# Designing a minibinder against a bacterial DNA-deoxyinosine glycosylase

This site on a bacterial DNA-deoxyinosine glycosylase poses a mixed chemical problem. It consists mostly of loops, where lysines and arginines lie among prolines, other nonpolar side chains and exposed backbone. An 87-residue minibinder has to accommodate charged, greasy and hydrogen-bonding groups at once. All structures and binding effects here come from computer models, not from measurement.

Target sequence: MTMRVHSFPPIVNVGATILILGSMPGEASIAMNQYYGNPRNHMWRVLYGLFGREPDEAYEDRLAFAASHGIAMWDVIASCEREGSLDANIRAEVPNDLPGIVTEHPSLRCLVFNGTKSHDTFKKYFRDEPAFEGKTMMKLPSTSPIPTKQMRNTADRIEAWRVILPFLK

Starting binder: QLPDIDDFLEDEDSEEAIIIFQKALAEVHPEVAELVKDFFDKEGFSSLEALFESPVFDKFEEILKEEGMTLDEFFDKLFDALEELLQ

Predicted structure:
């Protein structure tokens, strides 16, 4: 059975300085209607951990925290079609208007790709876009709960994500 | 060229990747492998991310704790098995 899946609207405030991009939200985040809503995802623990804090319990407080540091969030893909129970192939991808958000928010100076999939997907659709000239781009290890050889836990990811600190408000 | 383990695990939504992961898991821990197989058999859309986000992972951790195996020890073995399968 083919279903069209939609990503979230961007989280962005005036004066945002970095844009964190995933490829598409996970099933749990969609169910909760929250960016990185599954507690097993490392994102909020990573972002707060850069400041030696634990994440606020309320999502609205976490959004305020992100906004206070100039952090915007979106995904590369606006919608796509998925097939079958065991077939995770993504088809008929429609990218988000990333040139538009960068043009509308000129304070954005850094795009942070949450994992290889978001980075490769961005390159697929936006490699030659002039709107991104002069912006810093970095691919960082995914905050997905899946352990890897280099990223076993939250602490490993905090260390890898420290490189964003100079770009925060 | 052999795929990098970290990239393989991050690009984890193909049926072949899930099969390879399950084979490696069965070599390392057959009981946990059965829980994971049951998860994928029952779920509609599935991925390795969905597995690690699910309550099945809590049972996974409980089994390892009862056996006195740390997560680090388990993942070291799993990554070794994955490297063998991906050669």
């Amino acid at each position: 059975m083919t279903m069209r899946v939609h990503s979230f609207p961007p989280i962005v405030n005036v004066g945002a300085t970095i844009l964190i991009l995933g490829s598409m939200p996970g099933e749990a985040s969609i169910a909760m209607n929250q960016y990185y809503g599954n507690p097993r995802n490392h994102m909020w623990r990573v972002l707060y951990g850069l400041f030696g804090r634990e994440p606020d319990e309320a999502y609205e407080d976490r959004l305020a925290f992100a906004a206070s540091h100039g952090i915007a969030m979106w995904d590369v893909i606006a919608s796509c079609e998925r097939e079958g129970s065991l077939d995770a192939n993504i088809r008929a991808e429609v990218p988000n208007d990333l040139p538009g958000i960068v043009t509308e928010h000129p304070s954005l100076r850094c795009l942070v790709f949450n994992g290889t999939k978001s980075h490769d997907t961005f390159k697929k659709y936006f490699r030659d876009e002039p709107a991104f000239e002069g912006k810093t781009m970095m691919k960082l290890p995914s905050t997905s709960p899946i352990p890897t050889k280099q990223m076993r836990n939250t602490a490993d990811r905090i260390e890898a994500w420290r490189v964003i600190l100079p770009f925060l408000k | 060229q052999l795929p990098d383990i970290d990239d393989f695990l991050e690009d984890e939504d193909s049926e072949e990747a899930i099969i390879i992961f399950q084979k490696a898991l069965a070599e390392v821990h057959p009981e946990v492998a059965e829980l994971v197989k049951d998860f994928f058999d029952k779920e509609g859309f599935s991925s390795l991310e969905a597995l690690f986000e699910s309550p099945v992972f809590d049972k996974f951790e409980e089994i390892l704790k009862e056996e006195g195996m740390t997560l680090d020890e388990f993942f070291d073995k799993l990554f070794d098995a994955l490297e063998e399968l991906l050669q």

Each trial applies swaps to the best binder so far, the current lead, and is compared with it.

## 1. Glu12Asn

Binder Glu12 sits in a loop and rests against the target's Ile146. With Asn here, the design is predicted to bind better and becomes the current lead. Asn12 makes no lasting target contact, so the gain may come from removing a charge beside a nonpolar side chain.

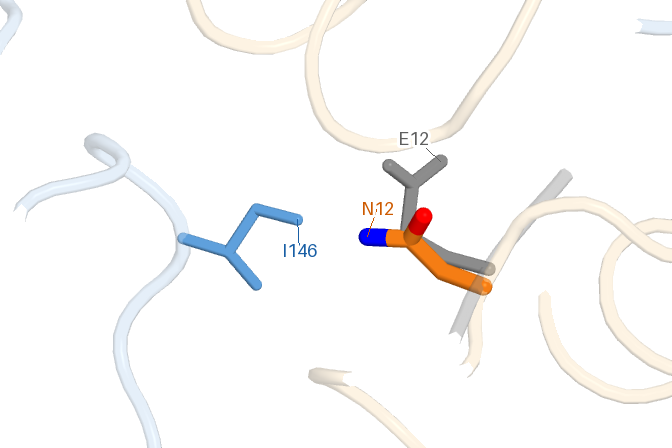
Glu12Asn near target Ile146, with the old side chain gray, the new one orange and the target blue. Each close-up shows one of several predicted models, with close polar atoms joined by dashes; the text follows the consensus of the predictions, so the two can differ.

## 2. Gly44Pro/Phe45Tyr

In another binder loop, Gly44 grazes target Gly84 and Ser85, while Phe45 lies against target Arg82. The pair is predicted to bind better and is carried forward. Pro44 has no persistent contact, Tyr45 meets target Gly84, and binder Asn12 and Phe79 gain packing on target Ile146 and Pro147, respectively. Proline may stiffen the loop, but neither swap can be credited alone.

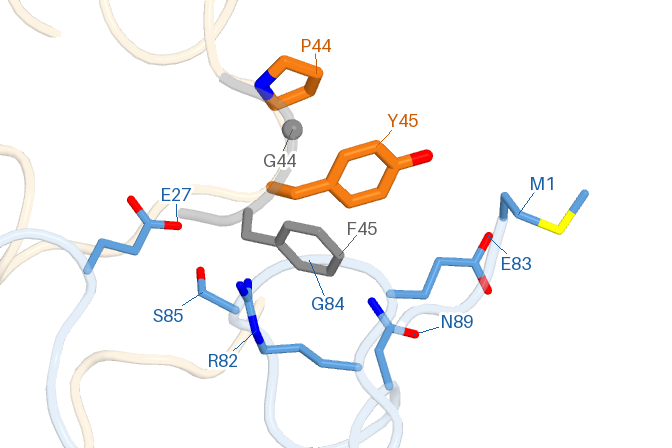
Gly44Pro/Phe45Tyr with target residues including Arg82, Gly84 and Ser85.

## 3. Ser14Glu/Glu15Lys/Phe57Asn

The binder's loop residue Ser14 has no regular partner, Glu15 in helix 2 brushes target Leu86, and Phe57 in helix 5 leans on target Arg40. This variant is predicted to bind worse. Glu14 reaches target Ala88 and Lys15 still brushes Leu86, but Asn57 hardly meets Arg40. Binder Asp11 gains contacts with target Thr116 and Lys117, while binder Glu10 loses its hydrogen bonds to Thr116. Losing those bonds, or the aromatic face against arginine, may outweigh the gains.

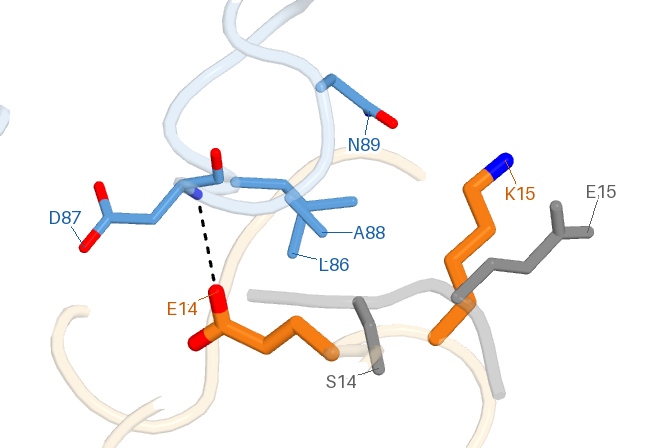
Ser14Glu/Glu15Lys beside target Leu86, Asp87, Ala88 and Asn89.

## 4. Glu10Pro/Asp76Gln

Binder Glu10, in a loop, hydrogen-bonds to target Thr116 and Ser142, and Asp76 in helix 6 forms a salt bridge with target Arg152. The result is predicted to bind far worse, with no reliable placement on the target. Proline cannot supply glutamate's side-chain hydrogen bonds and glutamine lacks the charge for a salt bridge, so either could be responsible.

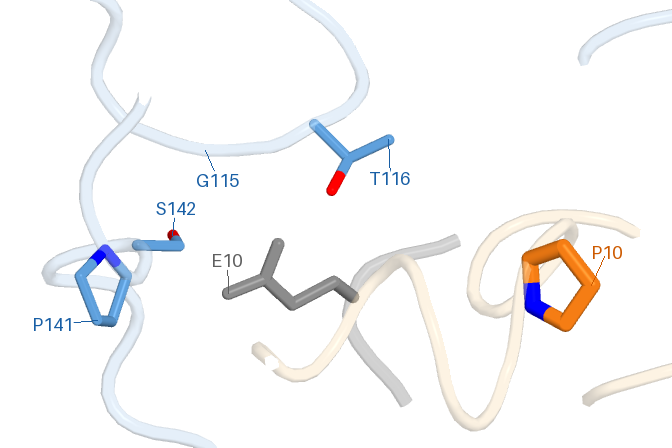
Glu10Pro, overlaid on the earlier pose, near target Thr116 and Ser142.

## 5. Phe52His

Phe52, in binder helix 4, covers the target's Pro145, Ile146 and Pro147. This single swap yields a design predicted to bind far worse. His52 keeps Pro145 and Ile146 and makes a backbone hydrogen bond to target Arg40, but loses Pro147. Binder Glu61 also loses its salt bridge to Arg40. A smaller, more polar ring seems a poor cover for this nonpolar ridge.

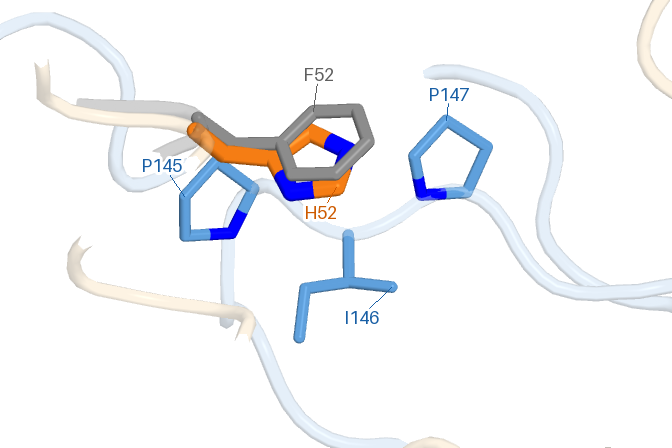
Phe52His against target Pro145, Ile146 and Pro147.

## 6. Asp6Ser/Phe75Met/Glu83Phe

Asp6, in binder helix 1, hydrogen-bonds to target Thr148 and the backbone of Lys149 and Gln150. In helix 6, binder Phe75 touches target Pro147 and binder Glu83 pairs with Lys149. Together, the swaps are predicted to bind far worse. Met75 keeps Pro147, but Ser6 only rests on Thr148 and Phe83 has no stable partner. Stripping these acids from around Lys149 is a likely cause.

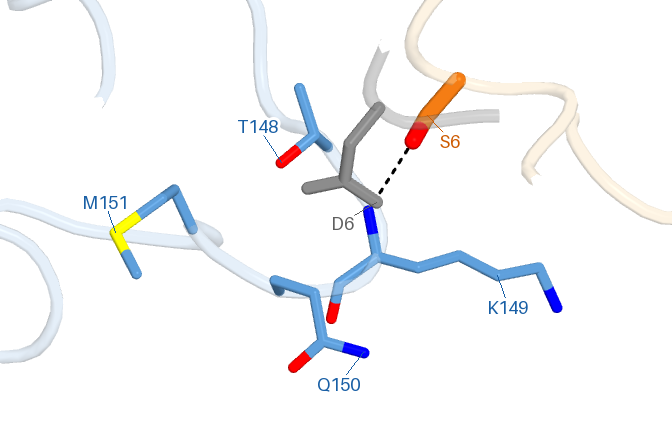
Asp6Ser beside target Thr148, Lys149 and Gln150.

## 7. Asp6Glu/Asp72Glu

Binder Asp6 holds the target loop from Thr148 to Gln150, while Asp72 in helix 6 just reaches target Arg152. With both acids lengthened, the design is predicted to bind worse. Each glutamate keeps its predecessor's contacts, so these do not explain the drop. Small shifts may matter, since binder Asn12 leaves target Ile146 and binder Tyr45 moves from target Gly84 to Leu86.

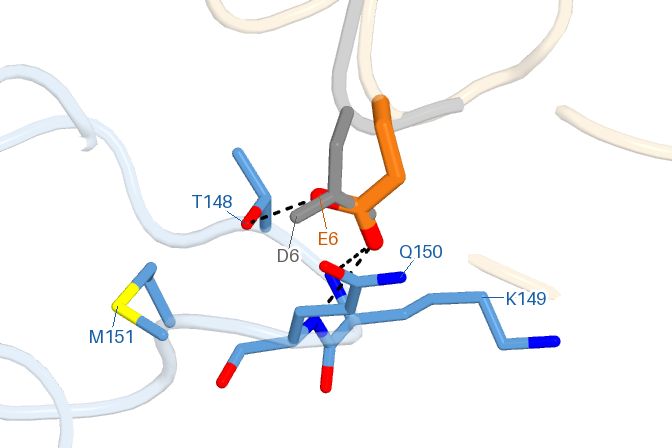
Asp6Glu with target Thr148 through Met151.

## 8. Glu15Val/Asp72Glu/Phe79Asp

Binder Glu15 and Asp72 only skim target Leu86 and Arg152, respectively. Phe79, in binder helix 6, nestles against target Pro147, Thr148, Lys149 and Arg152. The variant is predicted to bind far worse and finds no dependable pose. Phe79Asp is the main suspect, because a short acid cannot replace a ring's broad packing, even beside positive charges.

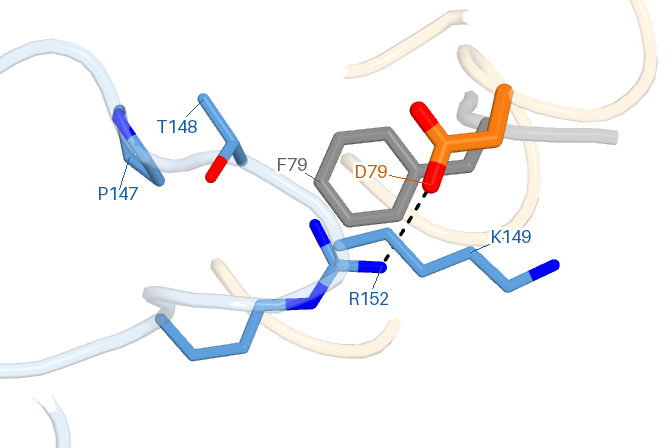
Phe79Asp with target Pro147, Thr148, Lys149 and Arg152.

## 9. Ile5Val/Phe8Leu/Glu27Lys

In binder helix 1, Ile5 touches target Lys149 and Phe8 has no sustained target contact. Binder Glu27, in helix 2, has none either. Predicted to bind better, this design becomes the current lead. Val5 keeps Lys149, Leu8 and Lys27 stay off the interface, and binder Asp6 actually loses its hydrogen bond to target Thr148. The contacts do not explain the gain, which may arise within the binder's own fold.

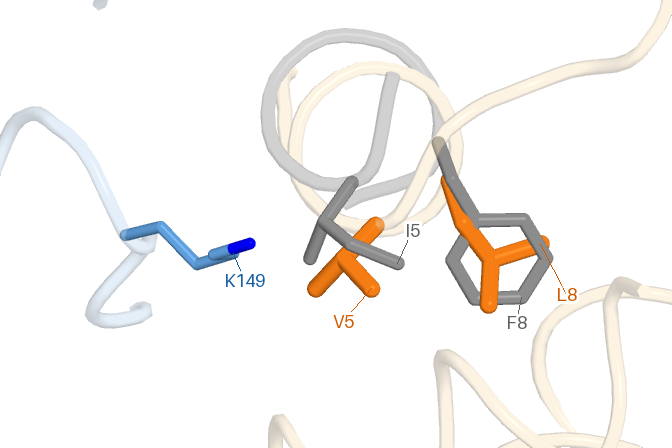
Ile5Val/Phe8Leu near target Lys149.

## 10. Ser46Ala/Leu78Val

The binder's loop residue Ser46 lightly touches target Glu27, Ser85 and Leu86, while Leu78 in helix 6 has no regular target partner. The design is predicted to bind about as well, and the current lead stays. Ala46 grazes only Leu86 and Val78 remains off the interface, suggesting that the serine hydroxyl adds little.

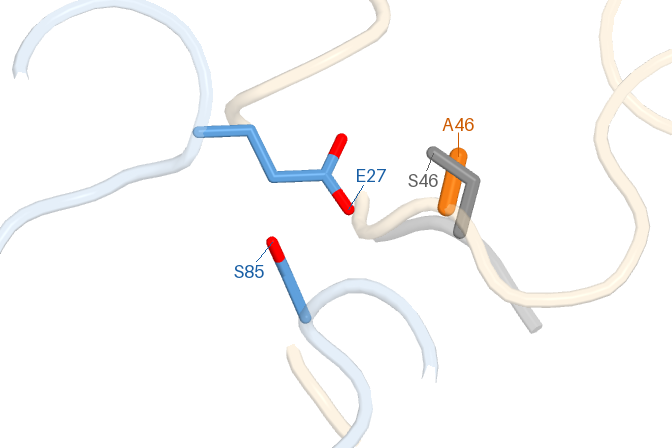
Ser46Ala near target Glu27 and Ser85.

## 11. Leu9Asn/Glu10Tyr/Tyr45Asn

Leu9, in binder helix 1, contacts target Ile146 and Thr148, and binder Glu10 hydrogen-bonds to target Thr116 and Ser142. Binder Tyr45 now rests on target Glu83 and pairs its backbone with that of Ser85 and Leu86. The triple swap is predicted to bind far worse. The binder shifts, Asn9 and Tyr10 hold no lasting contacts, and Asn45 only skims its target loop. Losing nonpolar packing and hydrogen bonds together probably unseats it.

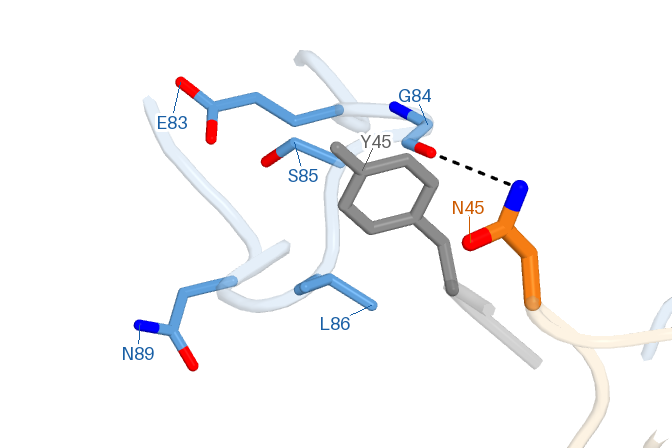
Tyr45Asn beside the target loop from Glu83 to Leu86.

## 12. Leu2Tyr/Ser46Ala/Leu78Val

Binder Leu2, near the N-terminus, and Leu78 lack persistent target contacts, while Ser46 brushes target Glu27, Ser85 and Leu86. Again the variant is predicted to bind much the same, and it is not kept. Tyr2 and Val78 find no partner, Ala46 stays peripheral, and binder Glu10 loses its hydrogen bond to target Ser142 at no evident cost.

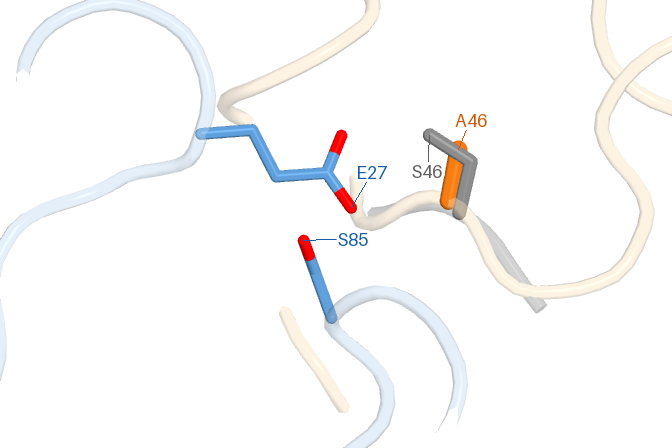
Ser46Ala with target Glu27 and Ser85.

## 13. Ile18Phe/Glu53Asp/Phe79Tyr

Ile18, in binder helix 2, grazes target Leu86. Glu53, in binder helix 4, lies against target Asn38 and makes a backbone hydrogen bond to it, while binder Phe79 contacts target Pro147 to Lys149 and Arg152. The combination is predicted to bind far worse and has no trustworthy pose. Added bulk at 18, shorter reach at 53 or the hydroxyl at 79 could each disturb a close fit.

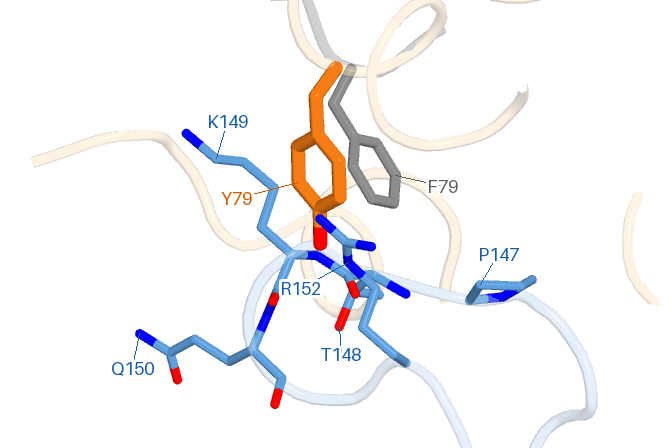
Phe79Tyr, overlaid on the earlier pose, near target Pro147 through Gln150 and Arg152.

## 14. Leu9Tyr/Glu53Asn/Phe75Val

Binder Leu9 meets target Ile146 and Thr148, binder Glu53 meets target Asn38, and binder Phe75 meets target Pro147. With all three replaced, the design is predicted to bind far worse, and its position is uncertain. Tyrosine may crowd the ridge while valine falls short of it, though the swap at 53 could also contribute.

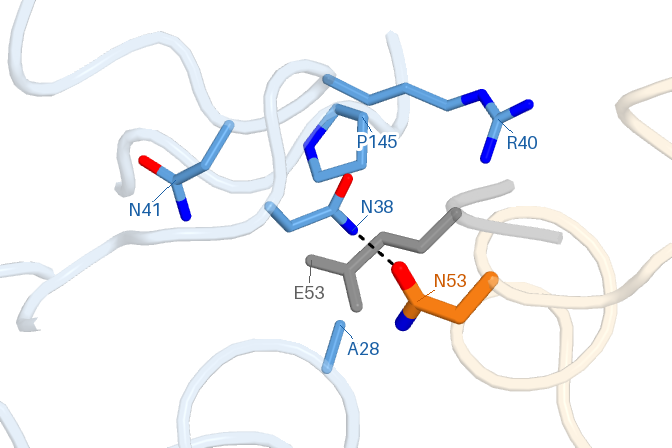
Glu53Asn near target Asn38, Arg40, Asn41 and Pro145.

## 15. Pro3Lys/Ala33Gly

Neither binder Pro3, in the N-terminal loop, nor Ala33, in helix 3, stays in touch with the target. The pair is predicted to bind about equally well and is not carried forward. Lys3 and Gly33 also sit off the interface, which probably explains the tolerance.

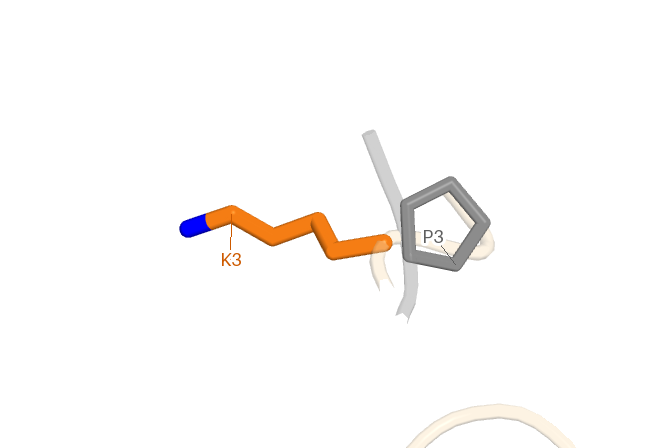
Pro3Lys, with no target residue close enough to draw.

## 16. Asp13Gly/Phe52Leu/Phe79Tyr

The binder's loop residue Asp13 forms a salt bridge with target Lys117, though it also lies against the like-charged target Asp87. Binder Phe52 covers target Pro145 to Pro147, and binder Phe79 spans target Pro147 to Lys149 and Arg152. These swaps are predicted to bind far worse. Gly13 loses the salt bridge and Leu52, like histidine before it, loses Pro147. Tyr79 trades packing on Pro147 for hydrogen bonds to the backbone of Pro147 and Thr148. Those bonds apparently cannot offset the losses.

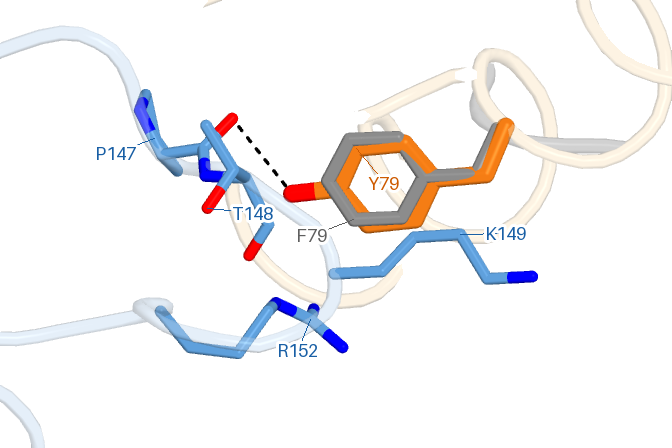
Phe79Tyr with target Pro147, Thr148, Lys149 and Arg152.

## The final design

The best design comes from trial 9 and carries Ile5Val/Phe8Leu/Glu12Asn/Glu27Lys/Gly44Pro/Phe45Tyr. It is predicted to bind far better than the starting binder, with a confidently modelled interface.

Final binder: QLPDVDDLLEDNDSEEAIIIFQKALAKVHPEVAELVKDFFDKEPYSSLEALFESPVFDKFEEILKEEGMTLDEFFDKLFDALEELLQ

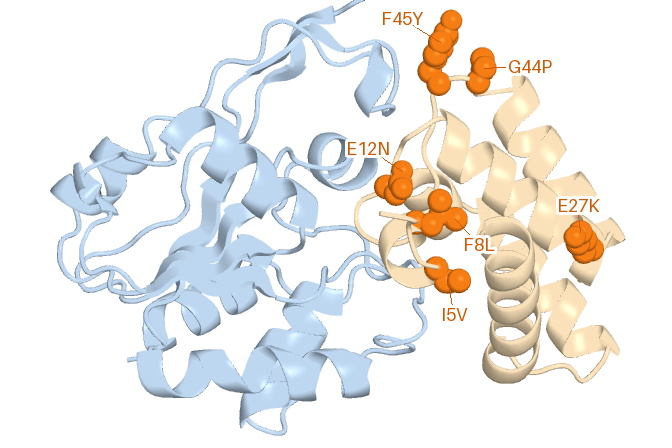
The final complex, with the target pale blue, the binder pale orange and the changed side chains as orange spheres.

## What this target wants

The predictions favor nonpolar cover over the target's Pro145 to Thr148, supplied by binder Leu9, Phe52, Phe75 and Phe79. The case for Phe52 is clearest, since it was swapped alone. Evidence for the others comes from combined swaps.

Around that core, they favor binder acids facing the target's basic residues: Asp13 at Lys117, Asp58 and Glu61 at Arg40, Asp76 at Arg152, and Glu83 at Lys149, although positions 58 and 61 were never varied. Binder Asp6 and Glu10 add hydrogen bonds, to the target's Lys149 and Gln150 backbone and to its Thr116 and Ser142, respectively. Binder Val5 packs against target Lys149 and Phe57 against target Arg40, while Tyr45 pairs backbones with target Ser85 and Leu86. At binder position 12, neutral Asn is preferred to Glu.

The models argue against shrinking the core rings, making them more polar, or removing the acids that anchor the rim. Binder positions 2, 3, 33, 46 and 78 tolerate the swaps tried, with no predicted benefit.